A lysine, with two more lysines close by, marked a positively charged stretch of exposed β-strand on the target, a 3-hydroxyacyl-ACP dehydratase from Cytophagales. A 126-residue nanobody was modelled against this surface. All structures and binding effects described here were predicted by computation, and none was measured at the bench.

Target sequence: MLRNKFYDAVPVMKDGEITATVTFQKDHPVFAGHFPGNPVVPGVCMIQIVRELLEDSLNMQLQLRTGDNIKFLNVINPIDTPAVVASIHTVVTDDGVEVQATFSQATVSYFKFKGSFVKL

Starting nanobody: EVQLLESGGGLVQAGDSLRLSCAASGRTSSLDGMGWFRQAPGKEREFVAAINLRDGSTYYADSVKGRFTISRDNAKNTVYLQMNSLKPEDTAIYYCAASDFFIRSTVDLEGVYDYWGQGTQVTVSS

Folding the sequences together gives this model.
Amino acid sequence: MLRNKFYDAVPVMKDGEITATVTFQKDHPVFAGHFPGNPVVPGVCMIQIVRELLEDSLNMQLQLRTGDNIKFLNVINPIDTPAVVASIHTVVTDDGVEVQATFSQATVSYFKFKGSFVKL
Amino acid sequence: EVQLLESGGGLVQAGDSLRLSCAASGRTSSLDGMGWFRQAPGKEREFVAAINLRDGSTYYADSVKGRFTISRDNAKNTVYLQMNSLKPEDTAIYYCAASDFFIRSTVDLEGVYDYWGQGTQVTVSS
């Protein structure tokens, strides 16, 4: 679980949309060990953040079923970009949730994900 | 896989109107966005207009807002670009593009589009 260790966020859900300001903890060891002097948020961490925001907002335990499309549009350096806005559109299904997620700040998009999760 | 076929380009006079069409075929059920880009000689390709295929929301570059209208025909998987009050500065190759993702912004959108047409030339003479 990355929340409160790698990032902080308070998700708000309205009409199937989850919105959260995701603030990165720039002192996290993953930034120091693998990316000295030029830290980046790993792509796998962004997918894990989406899962955690979904689980909290939907009060479900979820497992990634499909990653139908994934775009890493711009690198997130937590020194230059300490926070991003996550916007997650959800469609709840019989056995899980279909999602489209975007991490952005101002007019810049960093990450887009389209996929599905299954309820455990 | 999705194929995009543009039509409607040509040579017109300044002040004229022109309507571009883009027909999508193949696995179109995955598409949540479609739009138009253009590239003038010696310039980078730029965003023109886009439509969210689920809710119908539209987005326009400032340079075309009020003159161009993007629309769709759900029965045909076709989007249109109605171009009114054309100017010599609108001269470009116009590309249809489609995305698996919703369109949410007019800036930094080119990387979001998965599928591209071959383009159609629009030339506006003074």

Residues are numbered sequentially along each chain, without an antibody numbering scheme. The lysine was the target's K112, and its neighbours were K71 and K114. The starting binder met them mainly through CDR3, where F101 lay against all three and D114 paired with K71, while its CDR1 residue D32 paired with K114. This nanobody was the first running best, and each design was made from, and compared with, the running best at the time.

## Design 1: F102S, Y113L and D114G

These CDR3 mutations scored far below the starting nanobody, and no reliable pose emerged. The binder's F102 had rested against the target's H89 and Q100, and its D114 had formed a hydrogen bond to the target's N69 and a salt bridge to K71. The binder's Y113 had made no stable contact. Losing the ring or the charge could have been responsible, but the mutations were not separated.

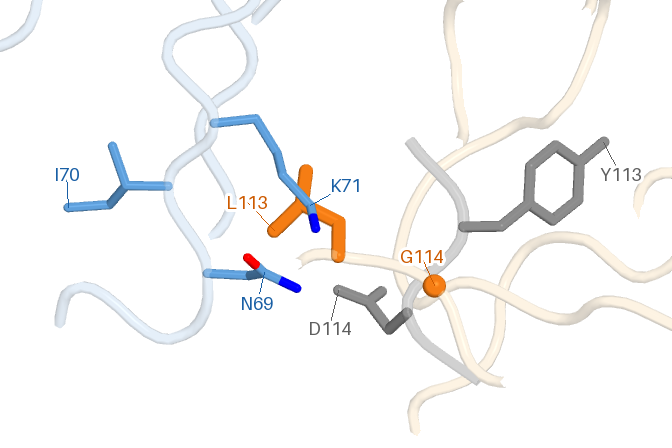
Y113L and D114G are overlaid on the earlier pose near the target's N69 and K71, with old side chains gray, new ones orange and target residues blue. The close-ups each come from a single predicted structure, whose polar contacts are dashed; some don't hold up in repeat predictions, and the text doesn't count them.

## Design 2: S105N and V107I

With S105N and V107I in CDR3, the design ranked lower than the start. The binder's S105 had only grazed the target's T107, whereas asparagine hydrogen-bonded to T19 and, through a backbone contact, to E17. Isoleucine lost the valine's packing against the target's T107. The pose shifted, bringing the binder's I103 onto the target's S87 and H89 but costing contacts with N69, K71 and K114. Those losses may have outweighed the gains, even with a new salt bridge from the binder's D100 to K71.

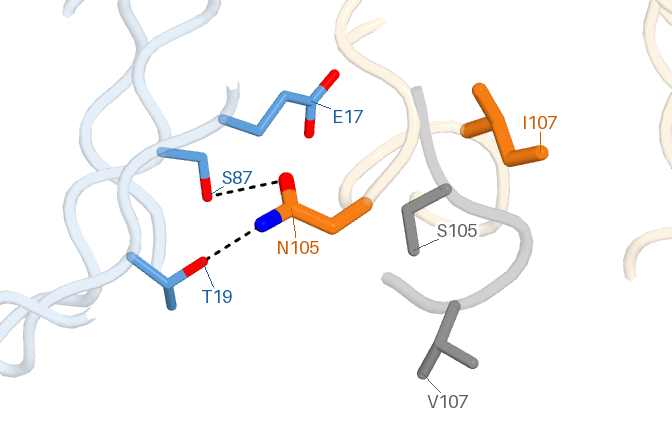
S105N and V107I appear near the target's E17, T19 and S87, with the old binder laid onto the new pose.

## Design 3: D32S, R54S and D114N

The predicted effect of D32S, R54S and D114N, one in each CDR, was strongly negative, leaving no dependable pose. The binder's D32 had bonded to the target's Q100 and K114, while its R54 had only skirted H89, V91 and Q100. Serine and asparagine can form hydrogen bonds but not salt bridges, so neutralising the acids that faced the target's K114 and K71 was a plausible cause.

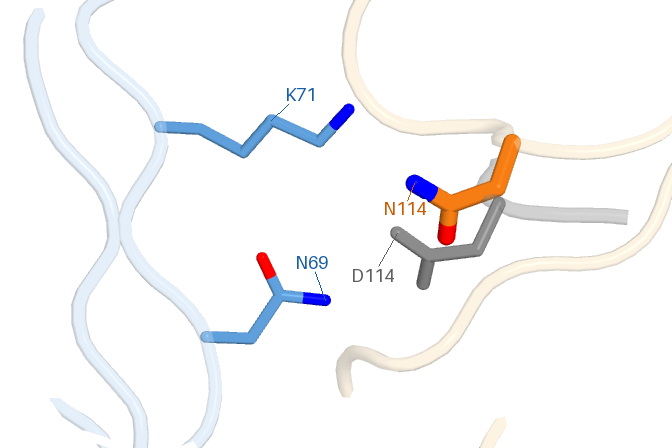
D114N is shown beside the target's N69 and K71.

## Design 4: G33A, F101I and D108G

Combining G33A in CDR1 with F101I and D108G in CDR3 proved superior by the score, and this became the running best. The binder's F101 had spread across the target's N69, K71 and K112 to K114. The smaller, branched isoleucine sat against Q100, K112 and K114, whose aliphatic stems can accommodate a nonpolar side chain. The binder's position 33 had no stable contact before or after, and D108G removed a faint touch on the target's T107 and V108.

The pose shifted, so that the binder's S99 and D100 engaged the target's K112 and its I103 reached S87. Meanwhile the binder's F102 gave up its packing, and its S30 lost a backbone bond to the target's K114. A better fit around K112 may explain the gain, although no single mutation could be credited.

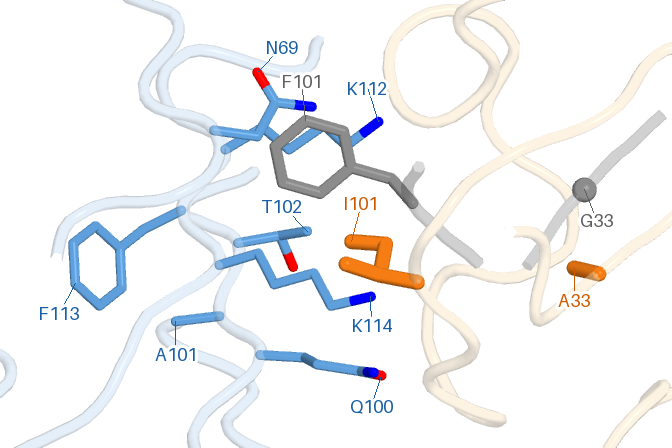
F101I and G33A are shown with the target's N69, Q100, K112 and K114.

## Design 5: I101L and D114Y

I101L with D114Y ranked far lower than design 4 and could not be placed reliably. Leucine kept the hydrophobicity of the binder's I101 but moved its branch point. Tyrosine replaced an acid that now bridged the target's K71 and K112 with a bulky, neutral ring. That was the more drastic change, though leucine could not be cleared.

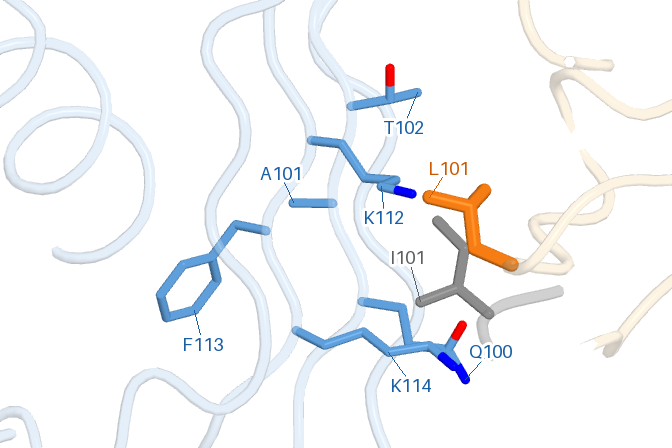
I101L is shown among the target's Q100, K112 and K114.

## Design 6: D100N and T106L

For D100N and T106L, the predicted effect was large and negative, with no trustworthy pose. The binder's D100 had hydrogen-bonded to the target's N69, paired with K112, and met K114 through both packing and a backbone bond. Asparagine kept its shape without its charge. Leucine put nonpolar bulk where the binder's T106 had brushed the target's polar S87, T102 and S104. Either could have hurt.

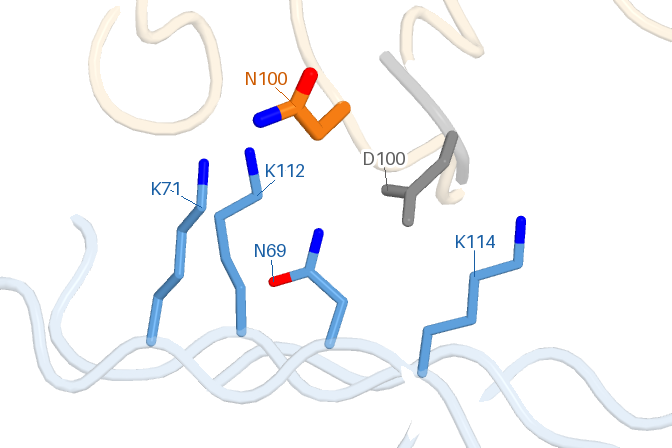
D100N is shown with the target's N69, K71, K112 and K114.

## Design 7: I103P and R104G

The pair I103P and R104G was greatly inferior by the score, and its placement was uncertain. The binder's I103 had covered the target's S87, Q100 and A101, and its R104 had made a backbone bond to E17. Proline restricts the backbone and glycine loosens it, so together they may have reshaped this part of CDR3.

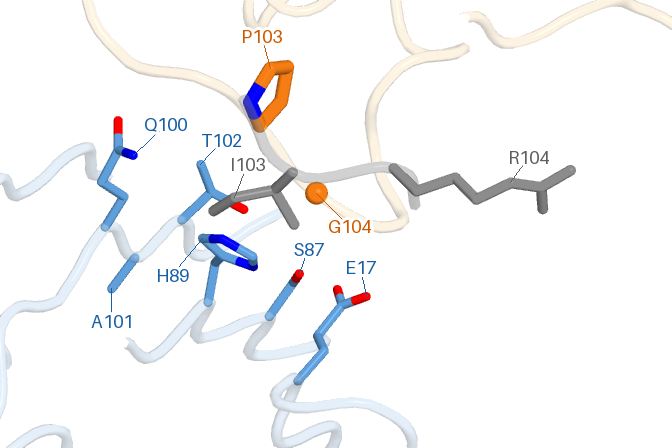
I103P and R104G are shown near the target's E17, S87, Q100 and A101.

## Design 8: I103Y and D114N

A design carrying I103Y and D114N scored well below the running best, by a large margin and without a credible pose. Tyrosine may have been too large for the spot the binder's I103 had filled by the target's S87 and A101. Asparagine also removed the charge facing the target's K71 and K112, which confounded that reading.

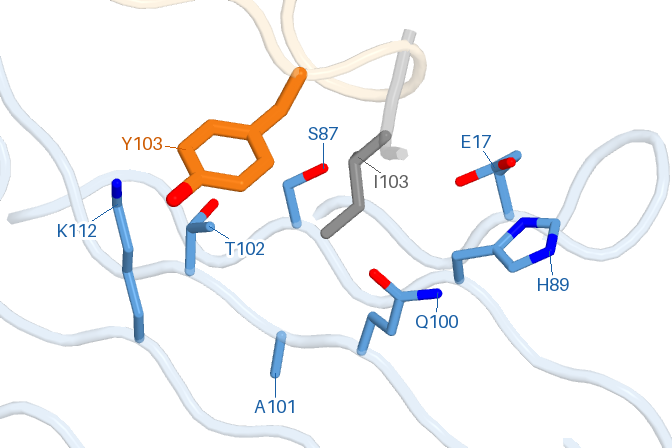
I103Y is shown against the target's S87, H89, Q100 and A101.

## Design 9: S99Q and D114Y

S99Q together with D114Y ranked much lower, and no pose could be trusted. The binder's S99 and D114 had both engaged the target's K112. Glutamine may have been too long to keep the serine's hydrogen bond, and tyrosine could not replace the salt bridges.

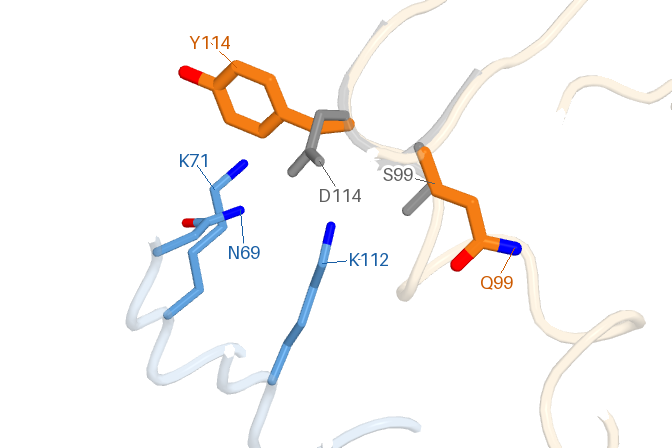
D114Y and S99Q are laid onto the earlier pose near the target's N69, K71 and K112.

## Design 10: S105N and V107I

Made this time on design 4, S105N and V107I had a positive predicted effect and were carried forward as the running best. The binder's position 105 exchanged a hydrogen bond to the target's S87 for one to T19, which suited the longer amide. The binder's T106 gained a hydrogen bond to the target's T102, while its R104 lost the backbone bond to E17.

Neither valine nor isoleucine at the binder's position 107 made a stable contact here. Unlike in design 2, there was no packing at that position to lose and the pose held, which may be why the same mutations fared differently.

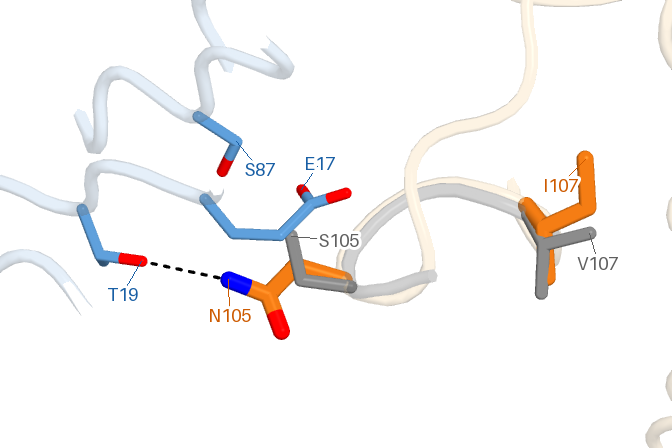
S105N and V107I are shown with the target's E17, T19 and S87.

## Design 11: S99D and I101T

S99D and I101T scored far below design 10. The new aspartate turned the serine's hydrogen bond to the target's K112 into a salt bridge, but the binder's D100 lost its own bridge to that lysine and its packing against N69. Threonine still touched the target's Q100 and K114 but no longer covered K112. The binder's R54 also released Q100, although its R104 regained E17. The added acid appeared to displace an existing partner, while the more polar threonine probably weakened the packing.

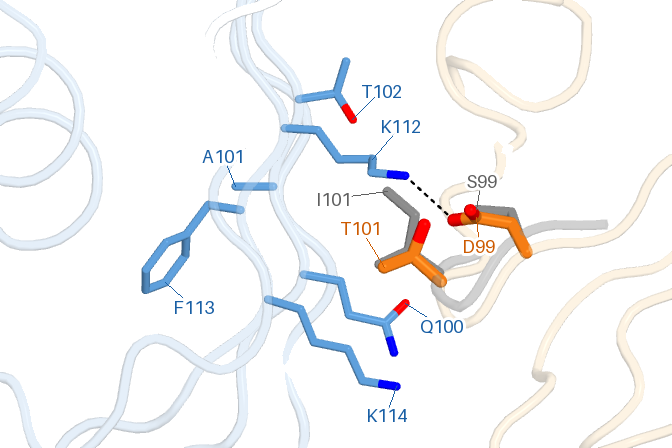
I101T and S99D are shown near the target's Q100, K112 and K114.

## Design 12: S30Q, L109G and V112T

The combination of S30Q, L109G and V112T was markedly inferior by the score, a large drop with no reliable pose. The binder's S30 had been marginal, just reaching the target's K114. Glycine removed the side chain with which the binder's L109 had leaned on the target's T107. Threonine could in principle have kept the backbone bond from the binder's V112 to the target's K112, so lost packing or an altered loop shape seemed likelier causes.

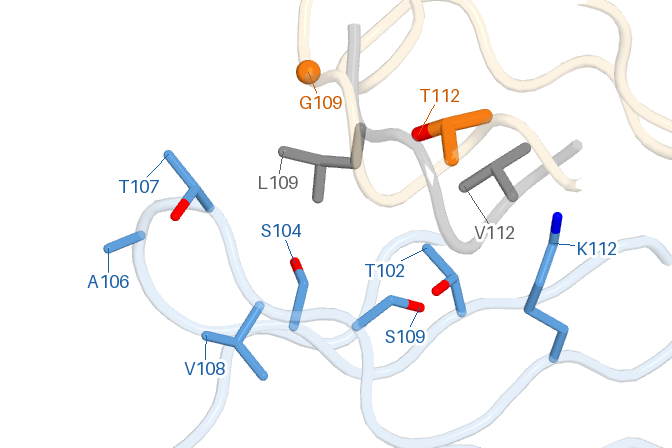
L109G and V112T are shown near the target's T107, V108 and K112.

## Design 13: L109Q and D114Y

L109Q and D114Y had a strongly negative predicted effect, and the binder's position was unresolved. Glutamine made the contact with the target's T107 polar, and tyrosine removed the acid at K71 and K112. Every replacement of the binder's D114 had now accompanied a large fall, which suggested that its charge mattered, although it was never mutated alone.

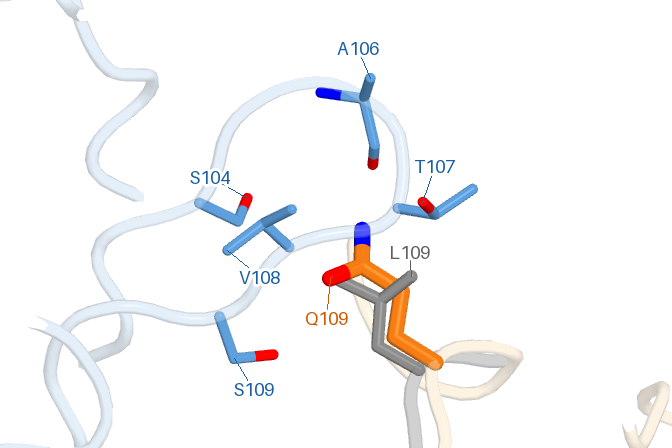
L109Q is overlaid on the earlier pose beside the target's A106, T107 and V108.

## Design 14: D32T, D100S and I101E

Introducing D32T, D100S and I101E gave a design that ranked far lower and lacked a dependable pose. Threonine altered a side chain that had hydrogen-bonded to the target's Q100, and serine removed the binder's D100 charge from K112. Glutamate supplied an acid next door, but in place of the isoleucine lying across the lysine stems. Charge at that position apparently did not compensate.

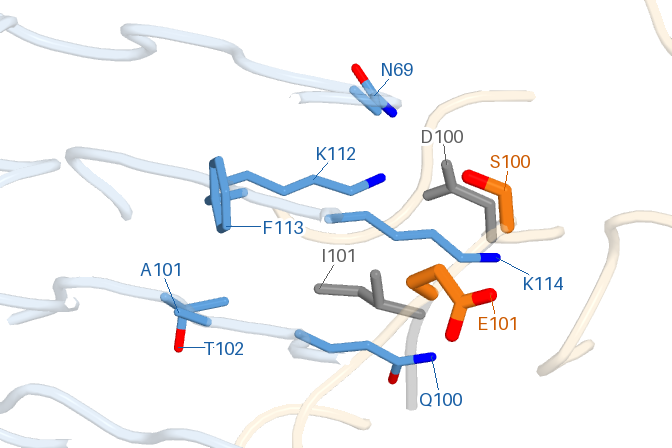
I101E and D100S are laid onto the earlier pose near the target's N69, Q100, K112 and K114.

## Design 15: D100Q, I101Q and F102L

D100Q, I101Q and F102L together scored far below the running best, with no convincing placement. The glutamines replaced both the acid and the nonpolar side chain facing the target's K112 and K114. The binder's F102 had held the target's Q100 through a backbone bond, which leucine could in principle retain, so the contacts said little about that mutation.

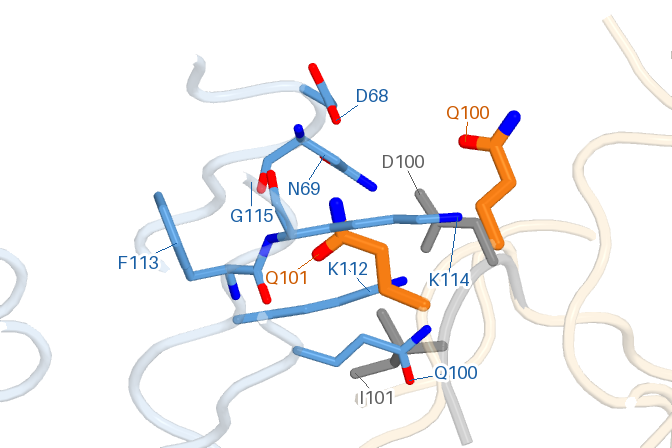
I101Q and D100Q are shown with the target's N69, Q100, K112 and K114.

## Design 16: D100G and L109I

With D100G and L109I, the design was inferior by the score. Glycine kept only the backbone bond to the target's K114, losing the aspartate's contacts with N69 and K112, while isoleucine preserved the leucine's packing against T107. The binder's I101 came off the target's K114 and its T106 lost the bond to T102, though its D32 gained a salt bridge to K114 and its R104 and N105 made backbone bonds to E17. Because a pose survived without the binder's D100, that acid seemed helpful rather than indispensable, and the larger falls in designs 6, 14 and 15 probably involved more than its charge.

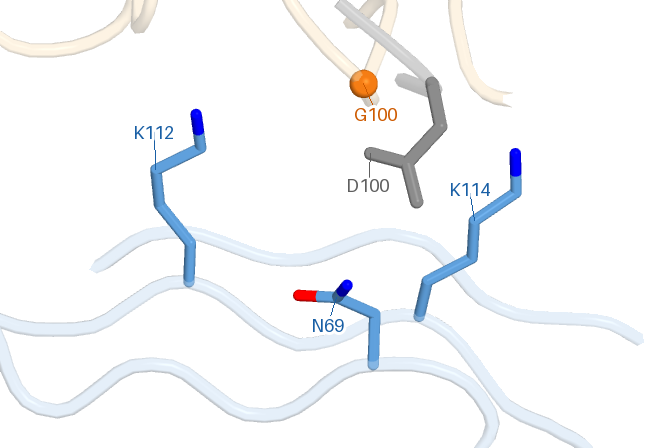
D100G is shown with the target's N69, K112 and K114.

## The resulting binder

Design 10 was the best overall. It carried G33A, F101I, S105N, V107I and D108G, ranked far higher than the start, and had a confidently predicted interface.

Final sequence: EVQLLESGGGLVQAGDSLRLSCAASGRTSSLDAMGWFRQAPGKEREFVAAINLRDGSTYYADSVKGRFTISRDNAKNTVYLQMNSLKPEDTAIYYCAASDIFIRNTIGLEGVYDYWGQGTQVTVSS

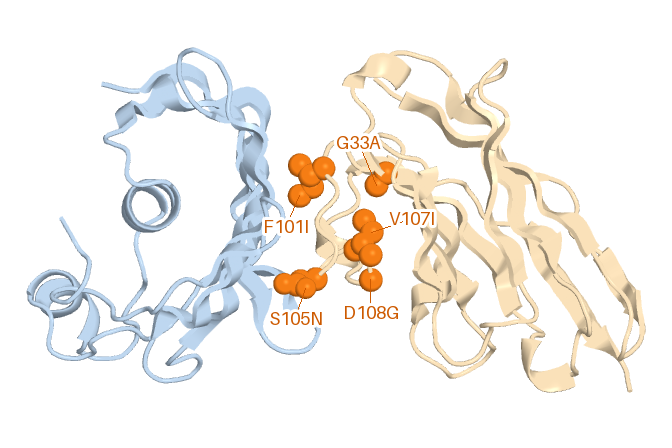
The whole final complex is shown with the target pale blue, the binder pale orange and the side chains that differ from the start as orange spheres.

The predictions favored a CDR3 built around the target's K112. On the binder, this meant acids at 100 and 114 to meet the target's K71, K112 and N69, a small hydroxyl at 99, and a branched, nonpolar isoleucine at 101 across Q100, K112 and K114. Hydrophobic side chains at the binder's 103 and 109 covered the target's S87 and A101 patch and T107, respectively. Polar groups completed the modelled interface: the binder's N105 and T106 bonded to the target's T19 and T102, its D32 to Q100, and its R54 to H89 and Q100. Backbone bonds from the binder's positions 100, 102 and 112 tied the loop to the strands.

The predictions disfavored designs that neutralised either CDR3 acid, added another at 99, made 101 polar, put proline or tyrosine at 103, or removed the hydrophobic side chain at 109. Since mutations always came in groups, these preferences remain inferences, and the reversal of S105N and V107I showed that they could depend on the rest of the binder.